The target is glutaredoxin, shown here as a sequence that may be one domain of the protein. Glutaredoxins are small enzymes that use glutathione to reduce disulfide bonds. The binder is a nanobody, a single antibody domain that meets its target mainly through three loops, CDR1, CDR2 and CDR3.

Target sequence: MATSDRIRALVTDNEIVVFMKGVPAAPQCGFSAGVVKVLDAIGRPYVGVNVLDDPFLREGIKEYSDWPTLPQVYVRGEFIGGCDIVRDMYAAGELQALLAGQSA

Starting binder sequence: QVQLVESGGGLVQAGASLRLSCAASGSTLLSRVNYEGWYRQAPGKQRELVAAIIVRNGNPNYADSVKGRFTISRDRAKNMVYLQMNSLKPEDTAVYYCNFDYTYGGYDAESWGQGTQVTVSS

Co-folded model of the target and the binder:
Amino acid sequence: MATSDRIRALVTDNEIVVFMKGVPAAPQCGFSAGVVKVLDAIGRPYVGVNVLDDPFLREGIKEYSDWPTLPQVYVRGEFIGGCDIVRDMYAAGELQALLAGQSA
Amino acid sequence: QVQLVESGGGLVQAGASLRLSCAASGSTLLSRVNYEGWYRQAPGKQRELVAAIIVRNGNPNYADSVKGRFTISRDRAKNMVYLQMNSLKPEDTAVYYCNFDYTYGGYDAESWGQGTQVTVSS
Repeated sequence: MATSDRIRALVTDNEIVVFMKGVPAAPQCGFSAGVVKVLDAIGRPYVGVNVLDDPFLREGIKEYSDWPTLPQVYVRGEFIGGCDIVRDMYAAGELQALLAGQSA
Repeated sequence: QVQLVESGGGLVQAGASLRLSCAASGSTLLSRVNYEGWYRQAPGKQRELVAAIIVRNGNPNYADSVKGRFTISRDRAKNMVYLQMNSLKPEDTAVYYCNFDYTYGGYDAESWGQGTQVTVSS
């Protein structure tokens, strides 16, 4: 299975996916920890995918999103941002609105 | 900051072997490395990951195009990473870069070497 097919399945099959360094219970970098704090504060279920166990997944996710860094957050199959963007959206209430009201 | 120096590139004929070496130095950050790997970039193409070792468990990973022909290994005592390249093809012609991914102060960081040219003639 091509890496892009694996990524598409993950982000399509789950409402919220974060590709990160480490796991939500034990993030391995500050940026990944920052995203986890935001997602935990929202309280909706999400899937954390640890790229430290799969270097080709880590490279593949950068190509998939055309975004060079981790973490990467996906909502309903769409890449919405990394740590800084997700924190800014949360502070502005935009992330909460995206998750709470969007039936599309 | 981790400093990386590649060596071992050259011009060889198809079917030959080369061994690339990557010497890492310059920091206690070597203990915080997540991956040790090799990328390559052919003219006019995007840089691609060729092989990597997950430092935490020692597991090697390879691109499909090199499986069975290339072997990545490391010498922890010498801070060296090697890429043994067997059965080389003209398609393997590229600049090969050593790359270490690590975490420092909660931040993602990568170090890259300057690259070593591998040219495979038919």

Residues are numbered sequentially along each chain, not by an antibody scheme. The site on the target combines helical residues, among them G30, F31, L52, D53, P55, F56, R58, E59 and K62, with loop residues such as K21 and C29. It therefore offers a greasy patch around L52, P55 and F56, ringed by charges of both signs.

The starting binder covers that patch with Y35 (CDR1), L49 and A63 (framework), and A52, I54 and N61 (CDR2). Around the rim, its R56 pairs with target D53, its D101 with target R58, and its D108 with target K21. A structure prediction model supplies every pose and every verdict on binding below; no assay stands behind them, and whether any of these designs really binds is unknown.

Each variant is compared with the reference, which is the best design so far. The starting binder is the first reference.

## Variant 1: N61W and D101Y

Two substitutions arrive together, N61W in CDR2 and D101Y in CDR3. The comment attached to the pair is that it seems to hurt binding, by prediction, so the reference stays as it is. In the reference, N61 rests against target P55 and F56, while D101 forms a salt bridge with target R58. With both changes made, the model no longer settles on a reliable placement, so no new contacts can be read. Tyrosine cannot replace the lost negative charge, and tryptophan is far bulkier than asparagine; either could be the trouble, and this variant does not separate them.

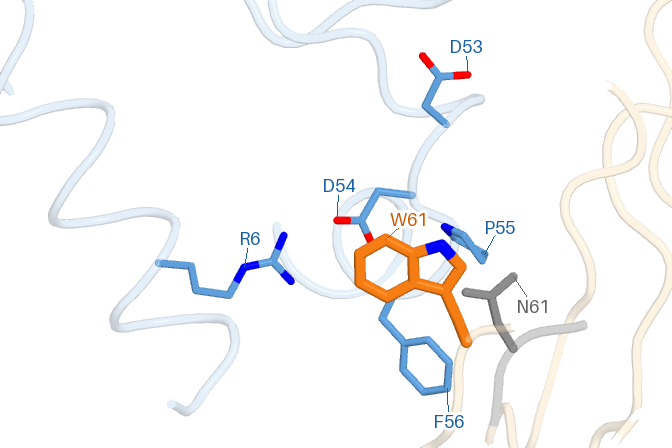
Close-up of N61W, with the old side chain in gray, the new one in orange, and target residues R6, D53, D54, P55 and F56 in blue. Dashes in these pictures mark polar contacts in a single prediction; the discussion ignores those that don't recur across predictions.

## Variant 2: N61Y

Here N61Y stands alone, at the CDR2 position that touches target P55 and F56. Affinity annotation (N61Y), as predicted: decline from the reference. The reference is kept. Again the model gives no trustworthy pose, so the fate of the contacts with P55 and F56 is unknown. A plausible reading is size: asparagine fits this spot, and a large aromatic ring may not.

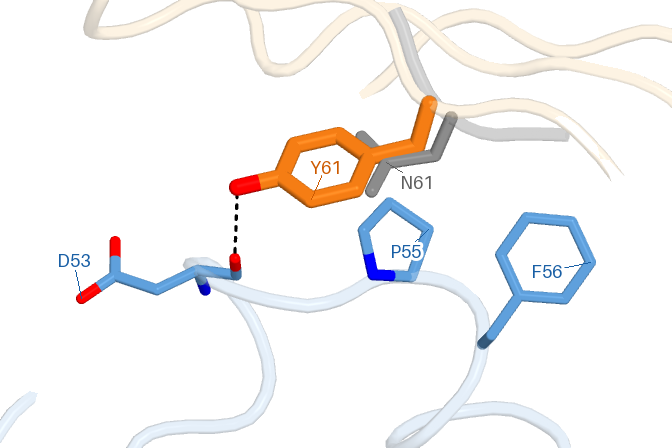
Close-up of N61Y, with target residues D53, P55 and F56.

## Variant 3: G106N

The substitution G106N falls in CDR3, near target C29 and G30. Its likely effect is that binding gets stronger, according to the model, and the variant becomes the new reference. G106 makes only faint contact with C29 and G30. N106 lies against target G30 and F31, and its backbone hydrogen-bonds with the backbone of F31. Elsewhere in the loop, the backbone of Y102 gains a hydrogen bond to target K21, and the side chain of D108 gains one to the backbone of target L70. Glycine has no side chain to offer, so the added contact surface probably contributes.

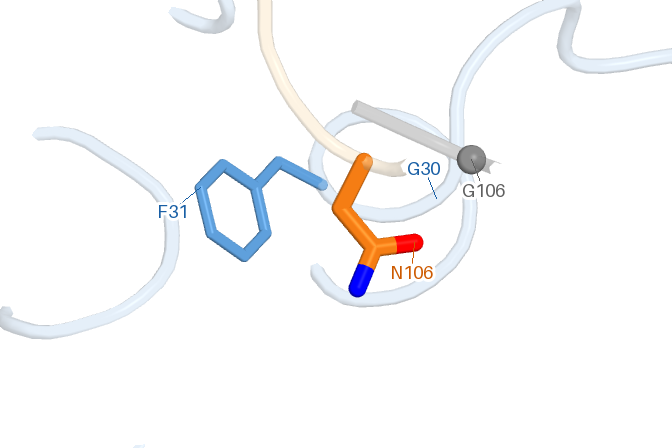
Close-up of G106N, with target residues G30 and F31.

## Variant 4: Y35R

Y35R changes a central CDR1 residue. The comment on this one is that it seems to hurt binding, again as a prediction, and the reference stays. Y35 lies against target L52, P55 and R58, and its side chain hydrogen-bonds to the backbone of target V51 and L52. R35 yields no dependable pose. The likely problem is charge: arginine brings a positive group to a spot that is partly greasy and already borders the positive R58.

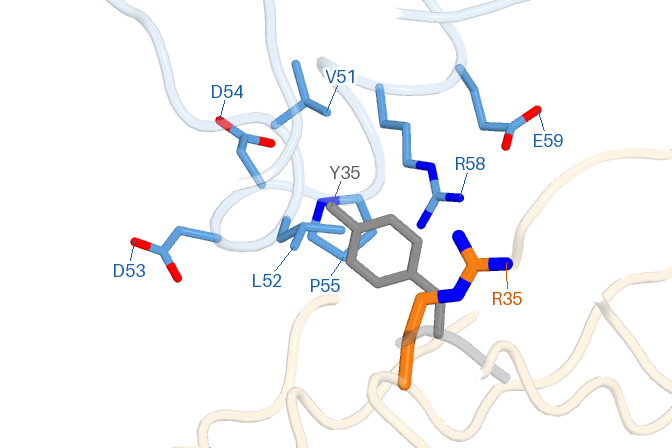
Close-up of Y35R, with target residues V51, L52, D53, D54, P55, R58 and E59.

## Variant 5: Y107G

Y107G sits in CDR3, right beside N106. Affinity annotation (Y107G), from the model: improvement over the reference. The variant is carried forward. Y107 contacts target F31, whereas G107 only grazes K21, C29 and F31. The local side chain contact is thus given up, but neighboring N106 adds a backbone-to-backbone hydrogen bond with target G30. Removing a bulky ring may give the loop room to settle closer to the helix, though this is an inference.

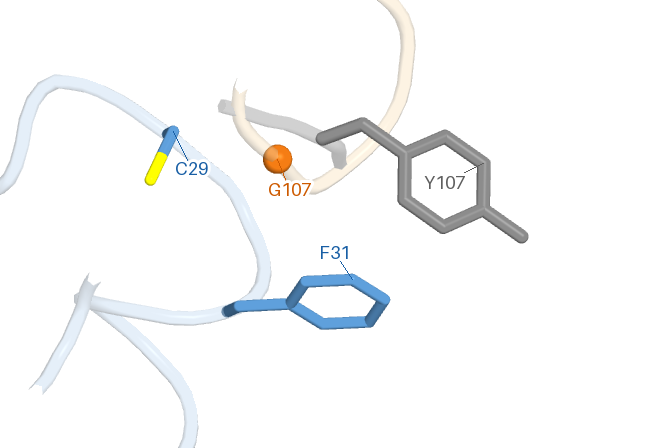
Close-up of Y107G, with target residues C29 and F31.

## Variant 6: R56L

R56L replaces the CDR2 arginine that faces target D53. The likely effect is that predicted binding gets neither stronger nor weaker, and the reference does not change. R56 forms a salt bridge with D53; L56 keeps no lasting contact with the target. Leucine carries no charge, so the pairing has to go, yet the prediction hardly registers its loss. At this stage, then, the salt bridge does not look decisive.

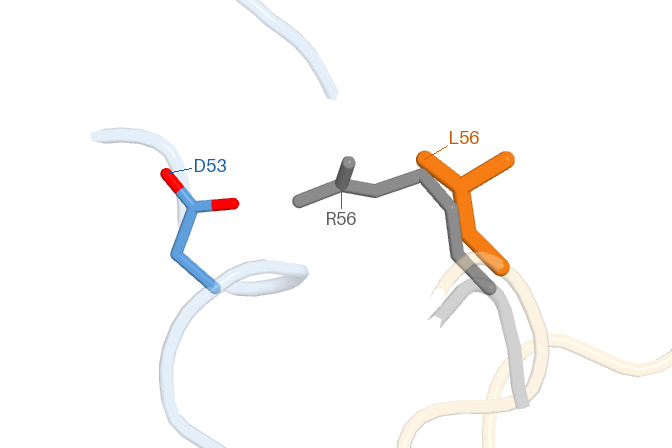
Close-up of R56L, with target residue D53.

## Variant 7: Y35F

Y35F returns to the center of CDR1 and removes only the tyrosine's hydroxyl group. The comment attached to it is that it seems to help binding, in the model's estimate, and the variant becomes the reference. The hydrogen bonds to the backbone of target V51 and L52 disappear, while the ring keeps its contacts with L52, P55 and R58. Elsewhere, I54 loses its contact with target D53. An entirely nonpolar ring probably suits the greasy part of this site better than one carrying a hydroxyl.

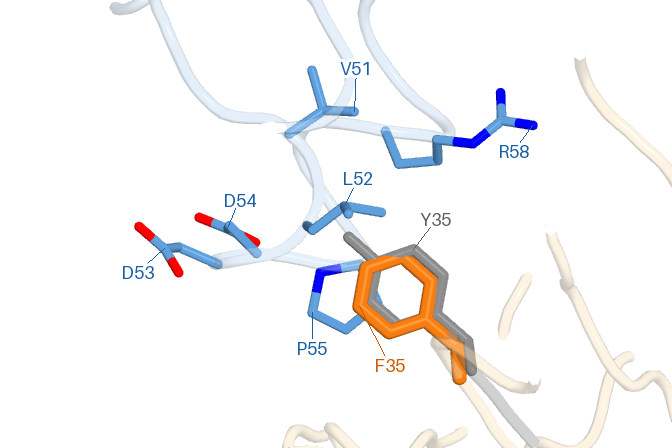
Close-up of Y35F, with target residues V51, L52, D53, D54, P55 and R58.

## Variant 8: N34D

N34D is the neighboring position in CDR1, close to target L52. Affinity annotation (N34D), computed: improvement over the reference. It is carried forward. N34 touches only L52. D34 keeps that contact and adds a salt bridge with target K21. Opposite charges attract, and asparagine has none to offer, so the new pairing is the natural candidate for the gain.

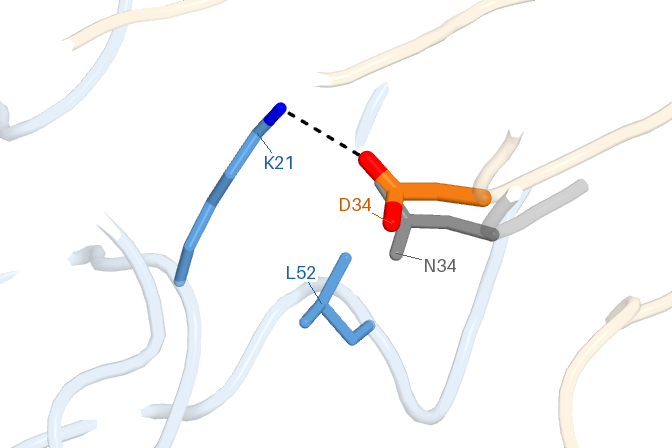
Close-up of N34D, with target residues K21 and L52.

## Variant 9: N61Y

N61Y is tried again, now on a reference that also carries F35, D34, N106 and G107. The likely effect is that binding gets much weaker, as predicted, so the reference remains. N61 still rests on target P55 and F56, and Y61 once more leaves the model without a reliable placement. The improvements elsewhere do not rescue the substitution, which fits the idea that a large ring is too big for this spot.

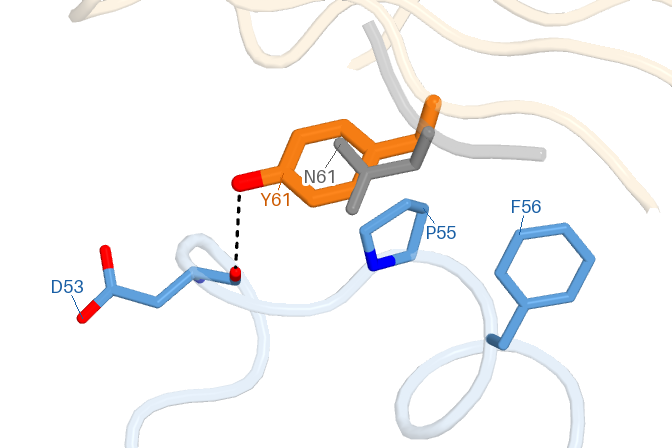
Close-up of N61Y on the newer reference, with target residues D53, P55 and F56.

## Variant 10: R56I

R56I puts a different nonpolar side chain at the CDR2 position opposite target D53. The comment on it is that it seems to hurt binding badly, by prediction, and the reference is kept. The salt bridge between R56 and D53 has no readable successor, because the pose is unreliable. Loss of charge alone cannot explain this, since R56L loses it too and comes out level. The reference has also changed since then, and the contacts do not settle the matter.

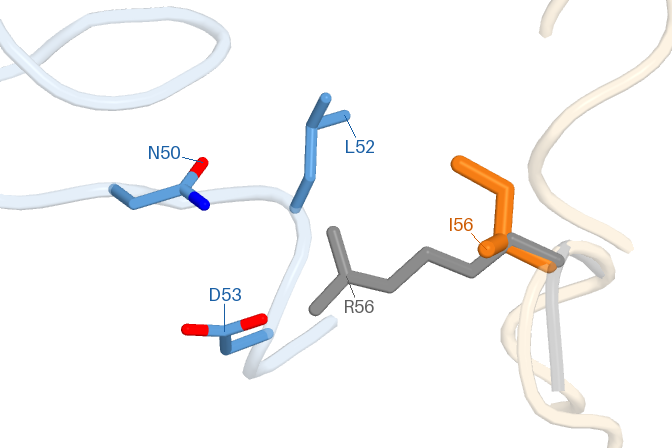
Close-up of R56I, with the variant laid onto the earlier design's pose and target residues N50, L52 and D53 drawn.

## Variant 11: L29S and L30D

Two adjacent CDR1 substitutions come together, L29S and L30D. Affinity annotation (L29S with L30D), predicted: improvement over the reference. The pair is carried forward. Neither position holds a lasting contact with the target, before or after. The one gain is nearby, where the side chain of R32 forms a hydrogen bond to the backbone of target Q28. Exchanging two greasy residues for polar ones may favor a loop shape that helps R32, but the contacts do not prove it, and the two changes cannot be credited separately.

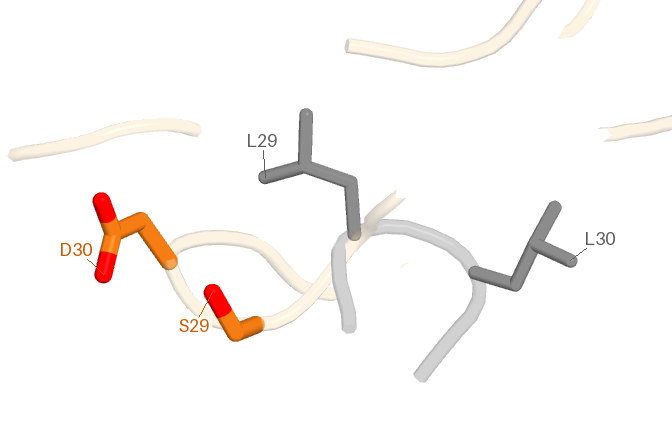
Close-up of L29S and L30D, with the old binder laid onto the new pose and no target residue close enough to be drawn.

## Variant 12: F35N

F35N tests the CDR1 center once more. The likely effect is that binding gets much weaker, in the model's view, and the reference stays. F35 contacts target L52, D54, P55 and R58; N35 keeps only P55. Some compensation appears around target R58, which gains a salt bridge and contact with D34 as well as contact with D101, but it does not offset the loss. Asparagine is small and polar, and probably a poor filler for a greasy patch.

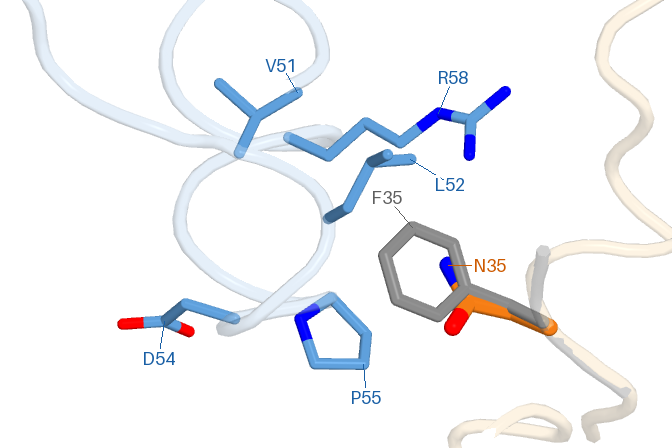
Close-up of F35N, with target residues V51, L52, D54, P55 and R58.

## Variant 13: E110D

E110D shortens an acidic side chain in CDR3 by one carbon. The comment attached to it is that it seems not to matter for binding, as far as the model can tell, and the reference is unchanged. E110 forms a salt bridge with target K62, while D110 merely brushes it. The charge is the same, so the shorter reach is the likely reason the bridge is lost. That bridge appears to add little to the prediction.

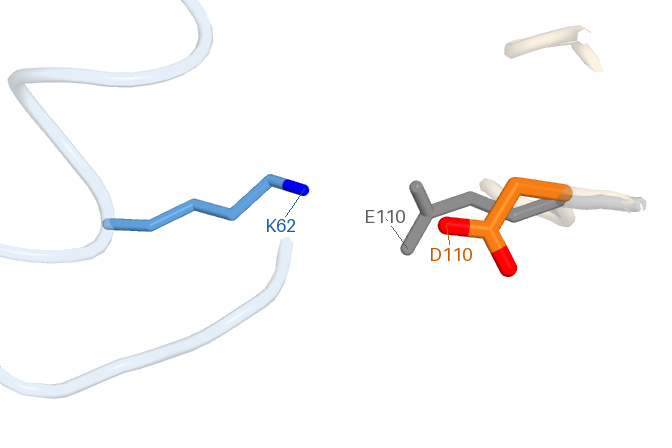
Close-up of E110D, with target residue K62.

## Variant 14: N61S

N61S places a small polar residue at the CDR2 position where tyrosine has been tried. Affinity annotation (N61S), modelled: no departure from the reference, which is retained. S61 keeps the contacts with target P55 and F56, and the only recorded loss is that of I54 with D53. Serine, like asparagine, is compact and polar, which may be why the spot accepts it.

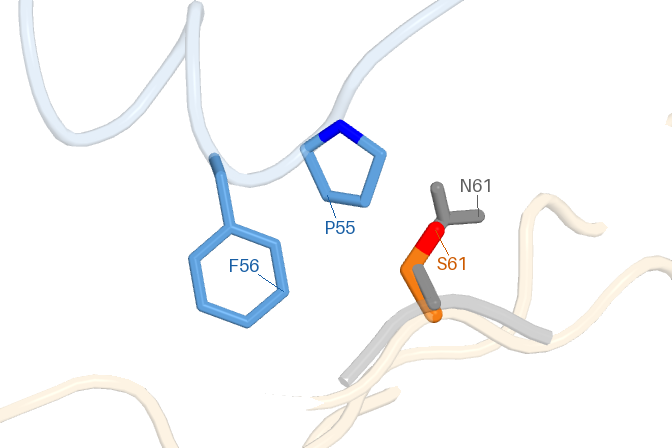
Close-up of N61S, with target residues P55 and F56.

## Variant 15: D101N and D108V

D101N and D108V together remove two negative charges from CDR3. The likely effect is that binding gets much weaker, by prediction, and the reference stays. D101 pairs with target R58. D108 pairs with K21 and R58, touches T69 and hydrogen-bonds to the backbone of L70. Afterwards, N101 makes only slight contact with K21, and V108 merely lies against K21. F35 also loses D54, and N106 loses its backbone bond with G30. Uncharged side chains cannot form these salt bridges, a likely cause, but the share of each substitution is unknown.

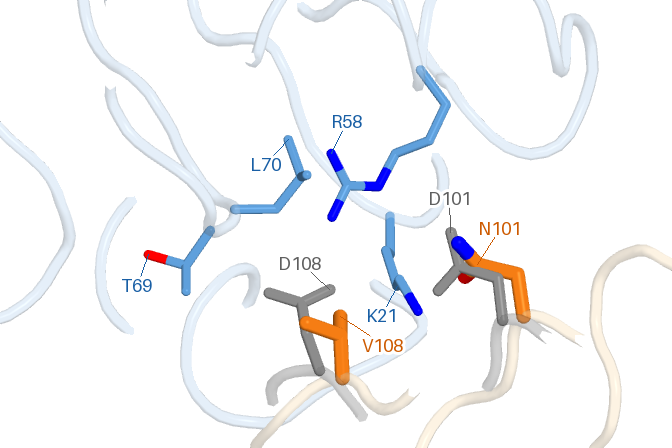
Close-up of D108V and D101N, with target residues K21, R58, T69 and L70.

## Variant 16: F35M and N61S

F35M in CDR1 is combined with N61S in CDR2. The comment on the pair is that it seems to hurt binding severely, as predicted, so the reference holds. M35 keeps target L52, P55 and R58 but loses D54, and S61 keeps P55 and F56. D101 gains contact with R58, while D108 exchanges its salt bridge with K21 for plain contact. N61S alone comes out level on this same reference, so suspicion falls on F35M. Methionine is greasy but not aromatic, which suggests that the ring matters.

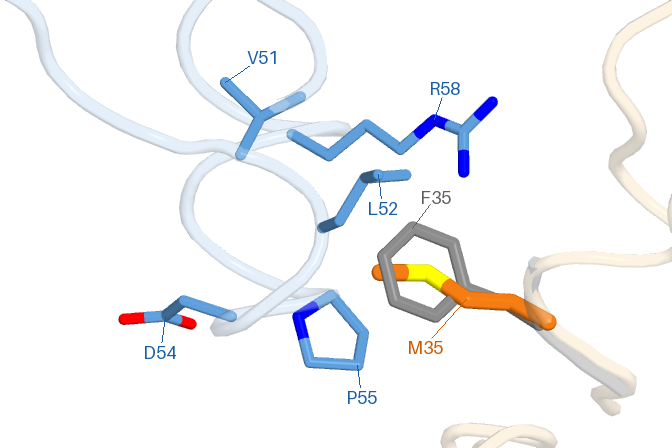
Close-up of F35M, with target residues V51, L52, D54, P55 and R58.

## Variant 17: T103W

T103W enlarges a CDR3 residue near target K21. Affinity annotation (T103W), as computed: decline from the reference, which is kept. T103 hydrogen-bonds to K21; W103 gives that up and contacts C29 instead. Around it, R32 touches Q28, D101 gains a salt bridge with K21, and D108 gains contact with K21. These additions do not pay off in the prediction. Tryptophan's bulk may disturb a loop that already fits, though the contacts alone do not show it.

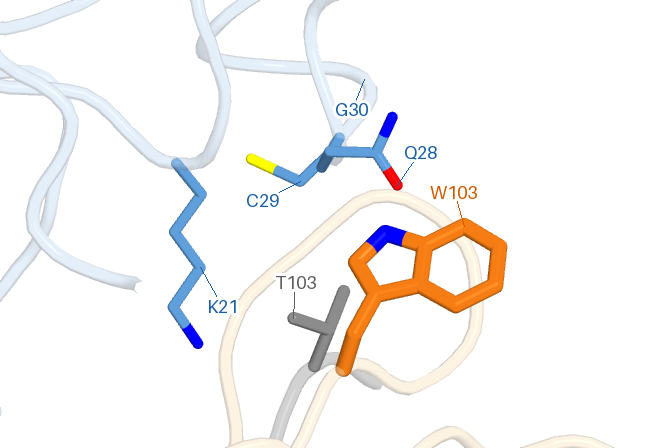
Close-up of T103W, with target residues K21, Q28, C29 and G30.

## The best design

The best design overall is the reference established by L29S and L30D. It also carries N34D, Y35F, G106N and Y107G, and it is predicted to bind far better than the starting binder, with a confidently modelled interface.

Final binder sequence: QVQLVESGGGLVQAGASLRLSCAASGSTSDSRVDFEGWYRQAPGKQRELVAAIIVRNGNPNYADSVKGRFTISRDRAKNMVYLQMNSLKPEDTAVYYCNFDYTYGNGDAESWGQGTQVTVSS

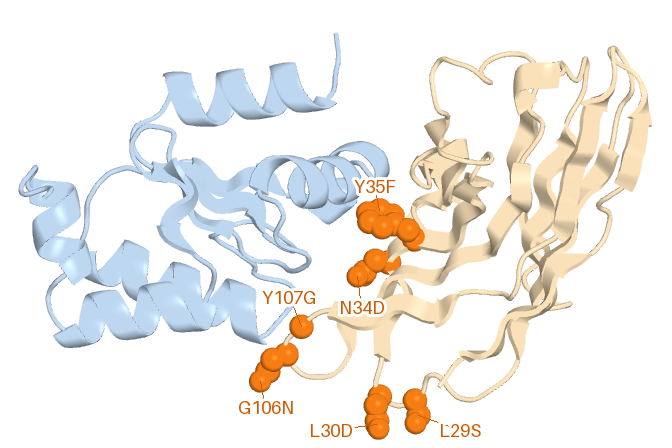
The whole final complex, with the target in pale blue, the binder in pale orange, and the side chains that differ from the start as orange spheres.

## What this target wants from a binder

The predictions favor an aromatic, nonpolar side chain at the center of CDR1. At position 35, phenylalanine does better than tyrosine against target L52, P55 and R58, while arginine and asparagine do worse, and methionine probably does too, though it is tested only alongside N61S. Next door, an acidic residue at 34 is favored, where it can pair with target K21.

CDR3 is favored when it keeps its negative charges facing target K21 and R58. Losing the charges at 101 and 108 together is costly, although which matters more is unresolved. Asparagine at 106 and glycine at 107 suit the stretch beside target G30 and F31, and threonine at 103 is preferred to tryptophan.

In CDR2, position 61 calls for something compact: asparagine and serine come out level over target P55 and F56, while tyrosine fails twice. Position 56 is less clear, since leucine matches arginine but isoleucine, tried on a later reference, does much worse. At 110, either acidic residue serves.

The binder's Y39, L49, A52, I54 and A63 also line the final interface, but none is varied here, so their importance remains untested. The polar pair at 29 and 30 is favored as a pair, for reasons the contacts leave open. Above all, the predictions advise against oversized rings at 61 and 103, polar or charged replacements at 35, and stripping the acidic residues from CDR3.